Client: The target is branched-chain amino acid aminotransferase from Paenibacillus.

Target sequence: MGLDYQFILIMQESYRDKLFEYVRKNGSLDYGGCASLHFEMDSFIFKYLEGGYDWKPHYDKAEIERFIEPNGKASIGCIYISIKKLDGPNDEIEVSFTAATSDMSRLFEDSISISKWFTDLSIEINSIITYLDLEDDGARIIYFKGLPVHLDLKGDSHLGNLGNNFFDIVKEFSIRYEHFRE

Starting binder: MSKKQKELLEEFRGALSAMAAAYYFMINPKAGGYKASPEELKKVEEAYNELEKLYDEVAEKLK

A model of the two together, with the target as the first chain:
């Protein structure tokens, strides 16, 4: 199954230069819209560099070390960057960072360090919304209008119950507020 | 304001932001292509409004 998960940002076009400045400071750009991004190492990135999500004893350390920057961050690429101008009055663009392989897609889904990298980017470029597009598996919203969030929108059945799930949240806060009032 | 009071307010803001983000995502085909029924959009909006009202009450009491 060929998965091409994407981090997608909706942002103002006026921040385009700052977006690429952030990528150059925290990664490297190649021609053709391909980048290698520098992430804090975590266990999922380490497993990815060893040869995917299956453990393999005595993986070639020289190959792994070539992906480690002098500051200890892992260099992960090729990640495809594309920009699409959106219709409407506000000069908004859609920026996508696309995983090149199914293993990288699973890394995008699993790595907290990668999610943090895109949250930090979102803050820097004042993103409107940033999410991980999981194709048929739904979406994970990680940033909205100034605030990091964590919201899994997993498929049509979850979306069809979202209002009820949110009312359960409202009920829980109402109960906690009653304890606060005492 | 106590640490527990600050944590409660932060959780309120996080929940409000998540509900607003979901609503934005559901109505905006440019953001994700997910579409919700008018009934589900209304439920999400109503839940947000109820939580916002509760948040405003709590925040006023903490002044």
């Amino acid at each position: 199954m060929g998965l091409d998960y994407q981090f997608i940002l909706i942002m103002q076009e006026s921040y385009r230069d700052k977006l690429f400045e952030y990528v150059r400071k925290n990664g490297s750009l190649d021609y053709g819209g391909c980048a290698s991004l520098h992430f804090e190492m975590d266990s999922f990135i380490f497993k990815y560099l060893e040869g995917g999500y299956d453990w393999k004893p005595h993986y070639d350390k020289a190959e792994i070390e070539r992906f480690i920057e002098p500051n200890g961050k892992a260099s992960i690429g090729c990640i495809y960057i594309s920009i699409k101008k959106l219709d409407g009055p506000n000069d908004e663009i859609e920026v996508s960072f696309t995983a090149a392989t199914s293993d990288m897609s699973r890394l995008f889904e699993d790595s907290i360090s990668i999610s943090k990298w895109f949250t930090d980017l979102s803050i820097e470029i004042n993103s409107i919304i940033t999410y991980l597009d999981l194709e048929d598996d739904g979406a994970r919203i990680i940033y909205f209008k100034g605030l990091p969030v964590h919201l899994d929108l997993k498929g049509d059945s979850h979306l069809g119950n979202l209002g009820n799930n949110f009312f359960d949240i409202v009920k829980e806060f109402s109960i906690r507020y009653e304890h606060f009032r005492e | 304001m106590s640490k527990k009071q600050k944590e409660l307010l932060e959780e309120f803001r996080g929940a409000l932001s998540a509900m607003a983000a979901a609503y934005y995502f559901m109505i905006n085909p440019k953001a994700g292509g997910y579409k919700a029924s008018p009934e589900e959009l209304k439920k999400v909006e109503e839940a947000y409004n109820e939580l916002e009202k509760l948040y405003d009450e709590v925040a006023e009491k903490l002044k």

All structures and binding effects here are computed, not measured.

The first trial is F25R. Binder F25 nestles among target Y131, A139, I141 and L153. What happens?

Consultant: Predicted affinity decreases, and no reliable binding pose emerges. Arginine probably brings a charge into a largely nonpolar patch that cannot compensate for it.

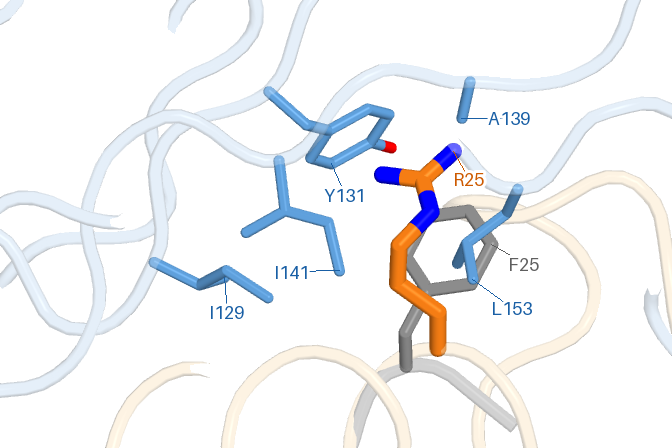
F25R overlaid on the earlier pose near target Y131 and I141, with the old side chain gray, the new orange and target residues blue. The close-ups each come from a single predicted structure, whose polar contacts are dashed; the discussion ignores those that don't recur across predictions.

Client: What about A21I/A47R? Binder A21 touches target I141 and F144, while A47 meets target F166 and F167.

Consultant: The pair is predicted to destabilize the complex greatly, leaving the binder's placement uncertain. Both alanines may occupy tight spaces, though this trial cannot separate them.

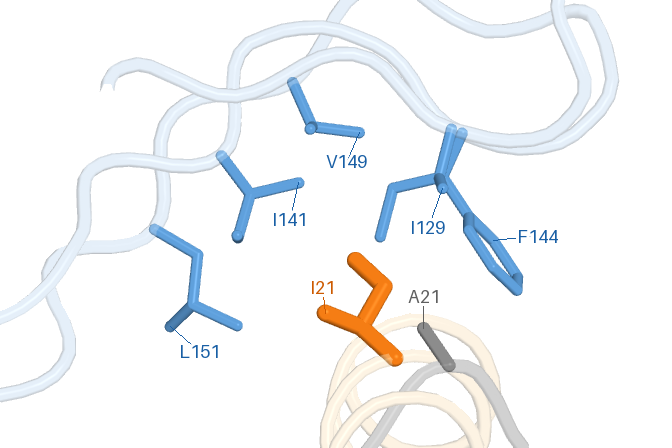
A21I beside target I141 and F144.

Client: And S17I/A21H? Both sit in binder helix 1, S17 against target L147 and A21 against target I141 and F144.

Consultant: Predicted affinity decreases sharply, with no dependable pose. Histidine may be too large and polar for position 21, but S17I could also contribute.

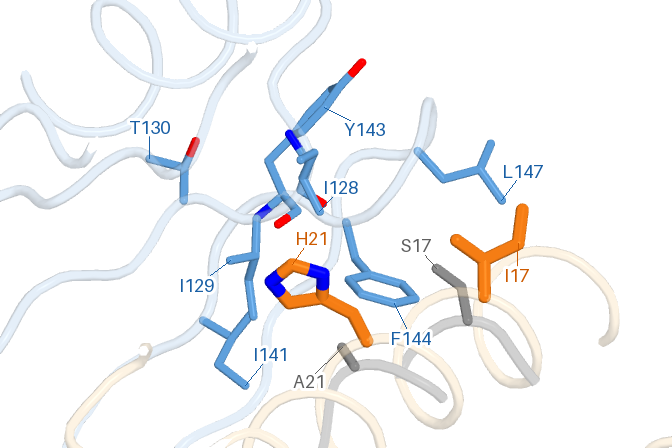
S17I/A21H overlaid on the earlier pose near target I141, F144 and L147.

Client: What does A21I do alone, facing target I141 and F144?

Consultant: It is enough for a large decrease in predicted affinity and an unresolved pose. Isoleucine is hydrophobic like its surroundings, so the likely problem is size: alanine lets a helix approach closely. That would fit the histidine result too.

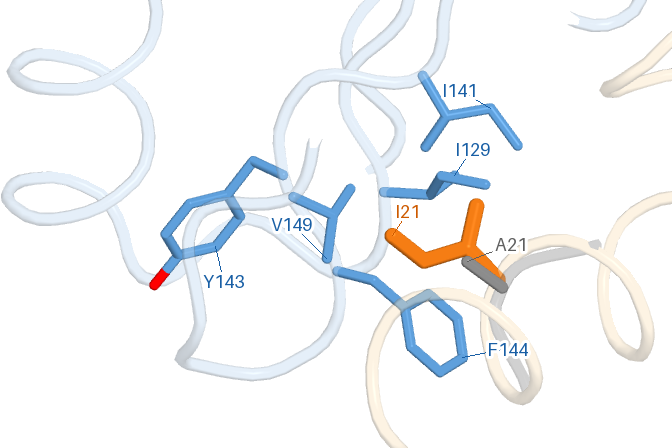
A21I overlaid on the earlier pose near target I141 and F144.

Client: Next is A47E/L62F, in binder helix 3. A47 lies against target F166 and F167, and L62 against target F180.

Consultant: This is predicted to destabilize the complex, and no trustworthy pose results. Burying glutamate against aromatic rings is plausibly costly, although L62F's share is unknown. The starting binder remains the best design so far.

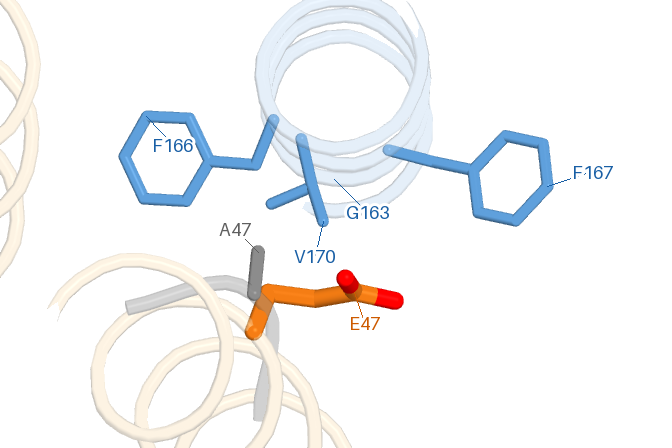
A47E beside target F166 and F167.

Client: How about F12L/E40N? Binder F12 touches target F173. Binder E40 touches target G160 and hydrogen bonds to the backbone of L162 and G163.

Consultant: Predicted affinity increases, making this the best design so far. L12 still meets F173. N40 keeps G160 and bonds to the target backbone at L159 and G163, while binder L54 loses target S174. A neutral amide, able to donate and accept hydrogen bonds, may suit that backbone better, but either replacement could be responsible.

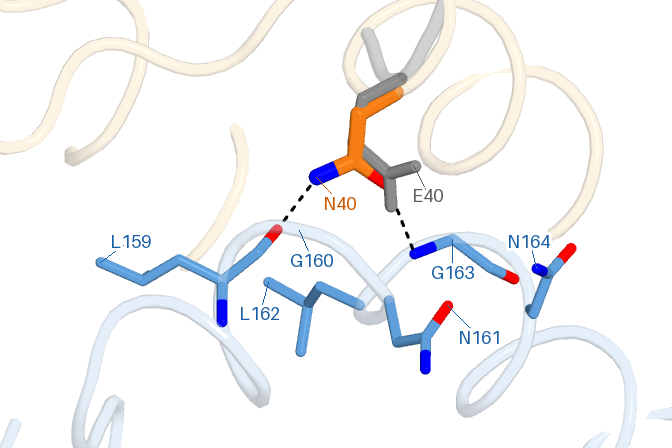
E40N beside target L159, G160 and G163.

Client: With those carried forward, what does A47I do where alanine meets target F166 and F167?

Consultant: It is predicted to destabilize the complex severely, and the pose becomes unreliable. Arginine, glutamate and isoleucine differ in chemistry but all exceed alanine in size, suggesting that position 47 has little room.

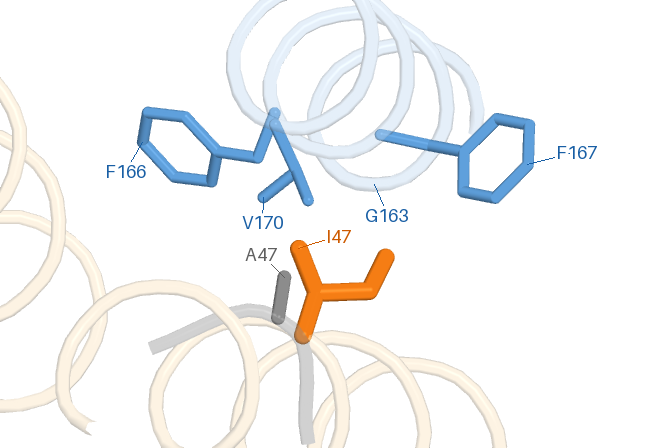
A47I beside target F166, F167 and V170.

Client: And L8F, where the binder's leucine touches target F173?

Consultant: That is predicted to stabilize the complex, so F8 joins the best design so far. Its ring reaches target F173, R176 and Y177, probably covering this aromatic helix face more fully. Elsewhere, binder E57 takes over from K61 against target Y177, and binder K4 loses target F180.

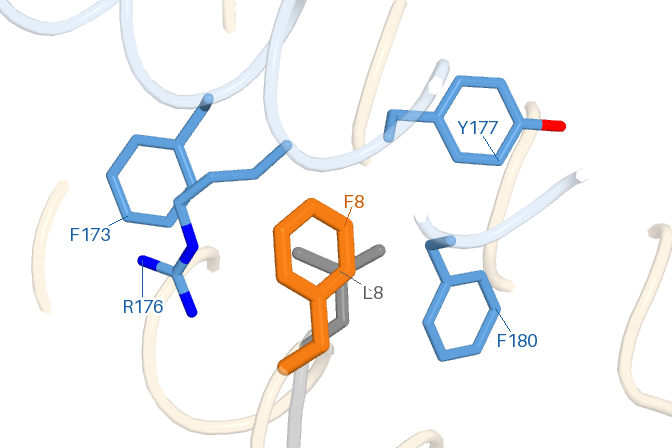
L8F beside target F173, R176 and Y177.

Client: What of E11L/K30N? Binder E11 touches target F173 and forms a salt bridge with R176. K30, in binder helix 2, has a backbone hydrogen bond to target Y131.

Consultant: A large decrease in predicted affinity follows, without a credible pose. Leucine cannot keep the salt bridge, which is a plausible cause, though K30N may matter as well.

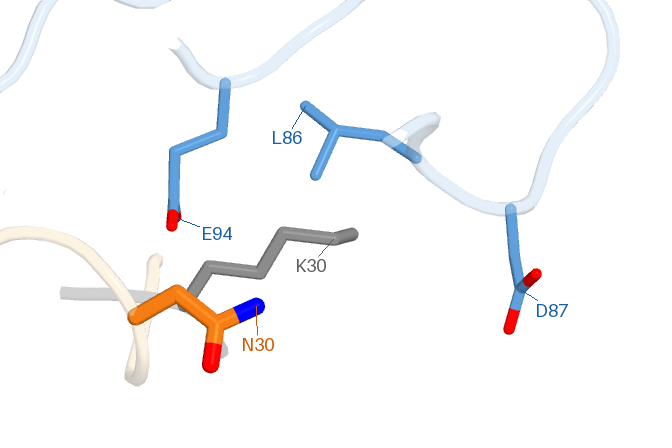
K30N overlaid on the earlier pose near target L86, D87 and E94.

Client: How does A22V/K43L fare? Binder A22 touches target F166. Binder K43 lies along target G163 and F167 and hydrogen bonds to N164.

Consultant: Predicted affinity decreases steeply. V22 adds target L153, but L43 retains only G163. Losing lysine's interactions or crowding position 22 may outweigh both that addition and a new backbone hydrogen bond from binder G32 to target Y131.

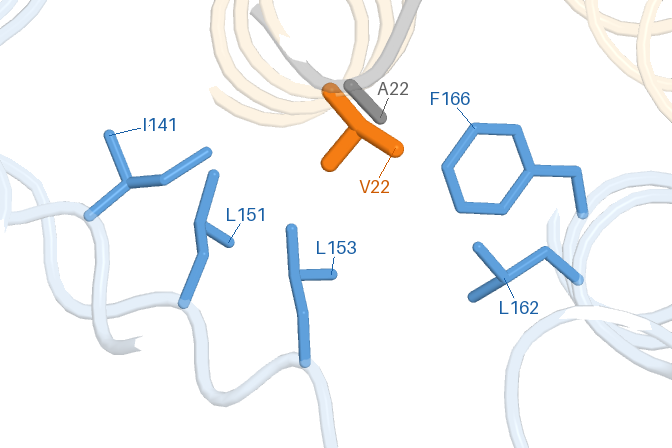
A22V beside target L153 and F166.

Client: Then Y34M/V58I? Binder Y34 touches target L159 and hydrogen bonds to the backbone of L159 and G160. Binder V58 rests on target Y177.

Consultant: Predicted affinity is essentially unchanged, and neither is kept. M34 loses the hydrogen bonds but touches target G138 and L159, while I58 stays on Y177. Nonpolar contact may offset the lost bonds.

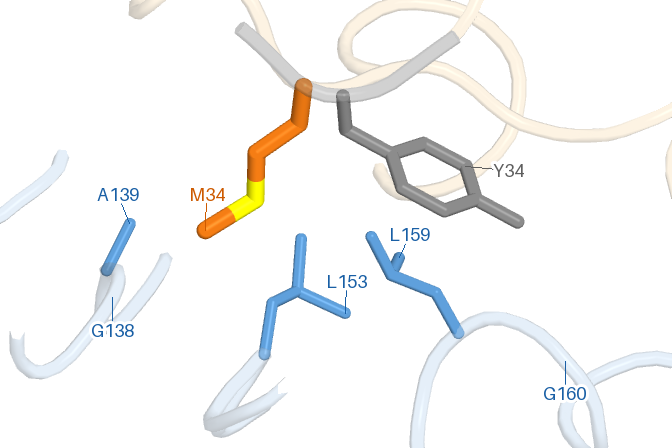
Y34M beside target G138, L159 and G160.

Client: What about A18I/G32S? Binder A18 only grazes target V149, L151 and F166, and G32 has no lasting target contact.

Consultant: Together they are predicted to stabilize the complex, giving a new best design so far. I18 settles against all three residues, S32 brushes target Y131, and binder K4 regains target F180. Filling a hydrophobic gap at position 18 seems the likeliest explanation, although the trial does not isolate it.

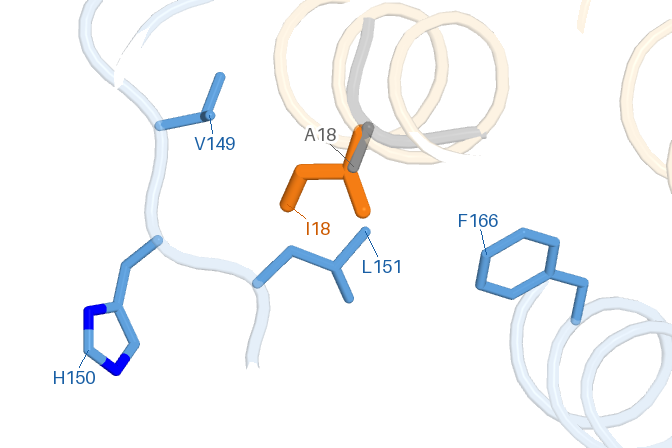
A18I beside target V149, L151 and F166.

Client: And M19W/E46V? Binder M19 contacts target F166 and I169, and E46 contacts target F167.

Consultant: Predicted affinity decreases greatly, and the binder has no convincing placement. Tryptophan may not fit where flexible methionine does, or valine may weaken helix 3.

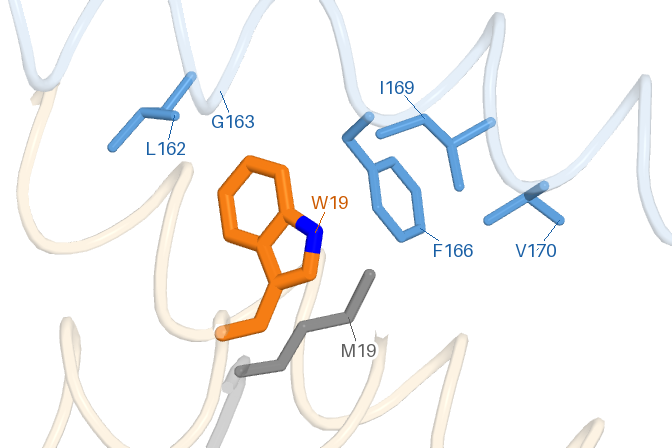
M19W beside target F166 and I169.

Client: What happens with V58S, where the binder's valine meets target Y177?

Consultant: It is predicted to destabilize the complex, even though S58 still touches Y177 and binder K61 no longer sits near the like charge of target R181. Small, polar serine probably offers the ring less hydrophobic surface than valine or isoleucine.

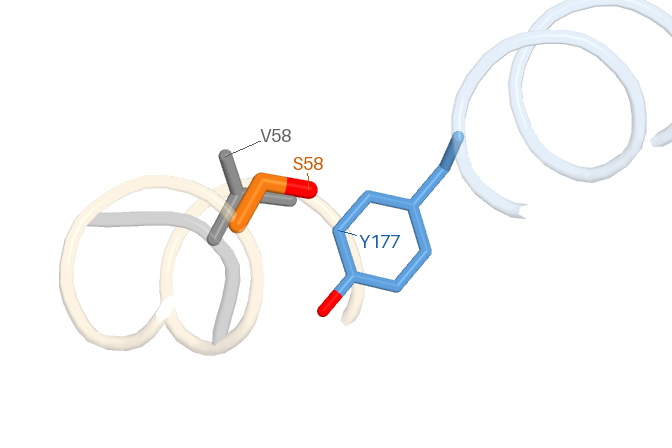
V58S beside target Y177.

Client: How about A20D/A31M? Binder A20 touches target F144, and A31 makes a backbone hydrogen bond to target Y131.

Consultant: Predicted affinity holds about level, so the best design so far stands. D20 keeps F144, M31 trades the hydrogen bond for contact with target I129 and Y131, and binder I18 loses target V149. Position 20 may be exposed enough to tolerate charge, or opposing effects may cancel.

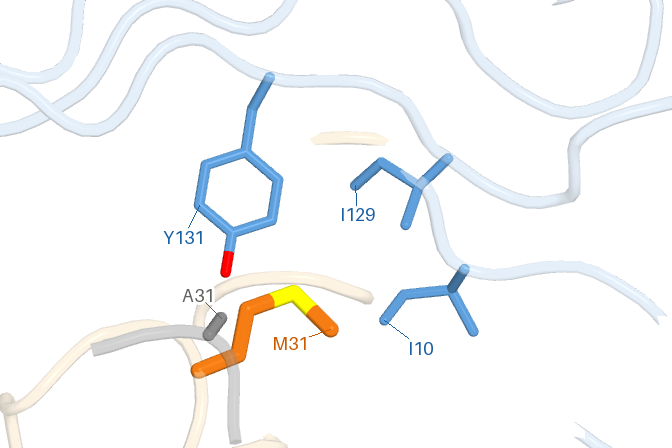
A31M beside target I129 and Y131.

Client: And F25Y/L51Y? Binder F25 sits among target Y131, A139, I141 and L153, and L51 meets target V170 and F173.

Consultant: These are predicted to destabilize the complex strongly, with no reliable pose. As with arginine, the patch around position 25 may disfavor a polar group, but tyrosine could also crowd position 51.

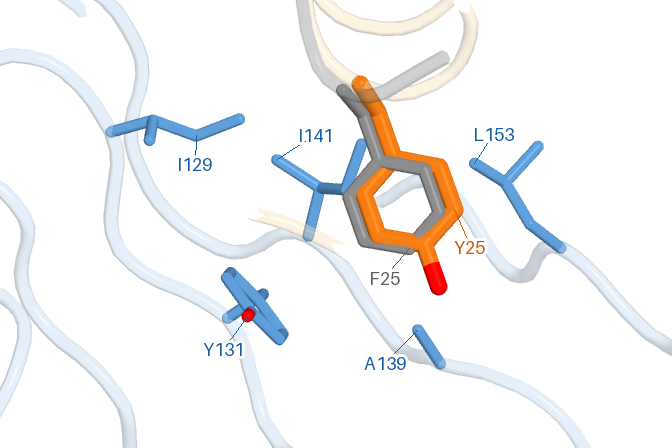
F25Y beside target Y131, A139, I141 and L153.

Client: What does F8L/L16A do? Binder F8 covers target F173, R176 and Y177, while L16 makes no consistent target contact.

Consultant: Predicted affinity decreases sharply. L8 keeps F173 and R176 but exchanges Y177 for target F180, and A16 stays off the target. This agrees with the earlier preference for F8. The contacts do not explain the larger effect here, so L16 may help support the binder's fold.

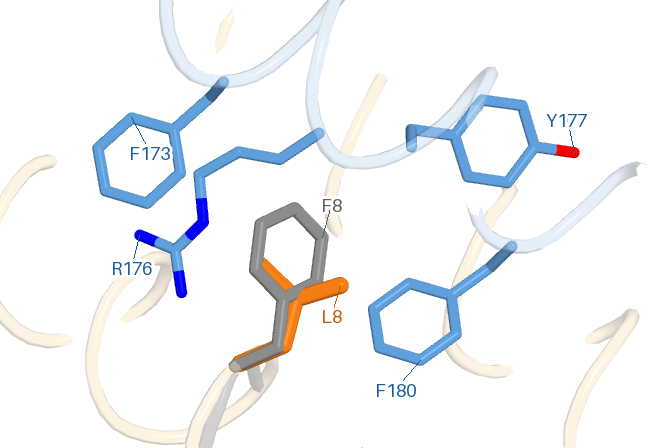
F8L beside target F173, R176, Y177 and F180.

Client: And L12M/L41I? Binder L12 touches target F173, and L41 has no regular partner on the target.

Consultant: Predicted affinity increases, and both are kept. M12 still touches F173, and I41 remains off the interface. Binder Y34 gains a hydrogen bond to target D133 and contact with G138, and binder L54 regains target S174. Meanwhile, binder I18, L51 and E57 lose target V149, V170 and Y177, respectively. A subtle repositioning is possible, but the contacts give no clear cause.

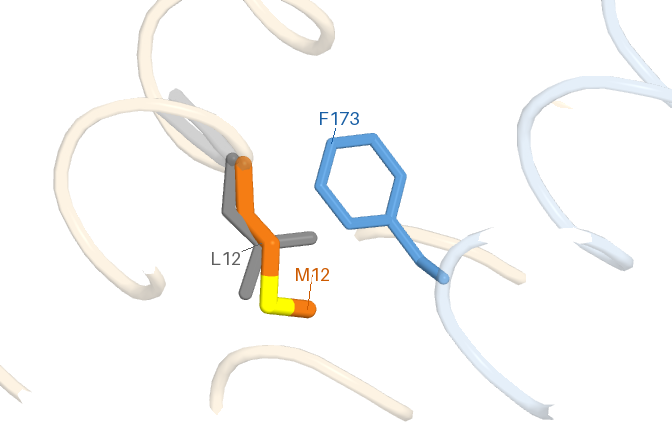
L12M beside target F173.

Client: Which design is best overall?

Consultant: The one carrying L8F/F12M/A18I/G32S/E40N/L41I, whose predicted affinity increases greatly over the start, with a confidently modelled interface.

Final binder: MSKKQKEFLEEMRGALSIMAAAYYFMINPKASGYKASPENIKKVEEAYNELEKLYDEVAEKLK

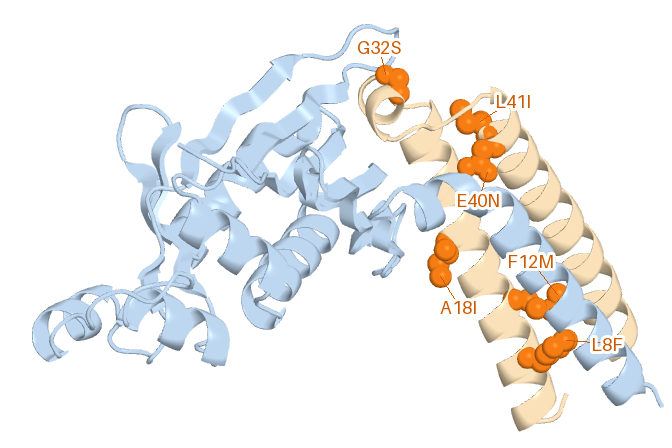
The final complex, with the target pale blue, the binder pale orange and side chains that differ from the start as orange spheres.

Client: What does this target want from a binder?

Consultant: The predictions favor closely fitted hydrophobic side chains on two surfaces. On the target's strands, around I141, F144, L151 and L153, they favor binder F25, a small A21 and probably the larger I18. Along the target's helix from F166 to F180, they favor an aromatic F8, a small A47 and a nonpolar residue at 58, with weaker evidence for methionine at 12 and 19.

The favored design also has polar links from binder E11 to target R176, N40 to the target backbone, and K43 to target N164, though their support comes only from paired replacements.

The predictions argue against bulk at binder positions 21 and 47, positive charge at 25 and serine at 58. Extra size appears useful where a side chain falls short of the target, and costly where alanine already fits snugly.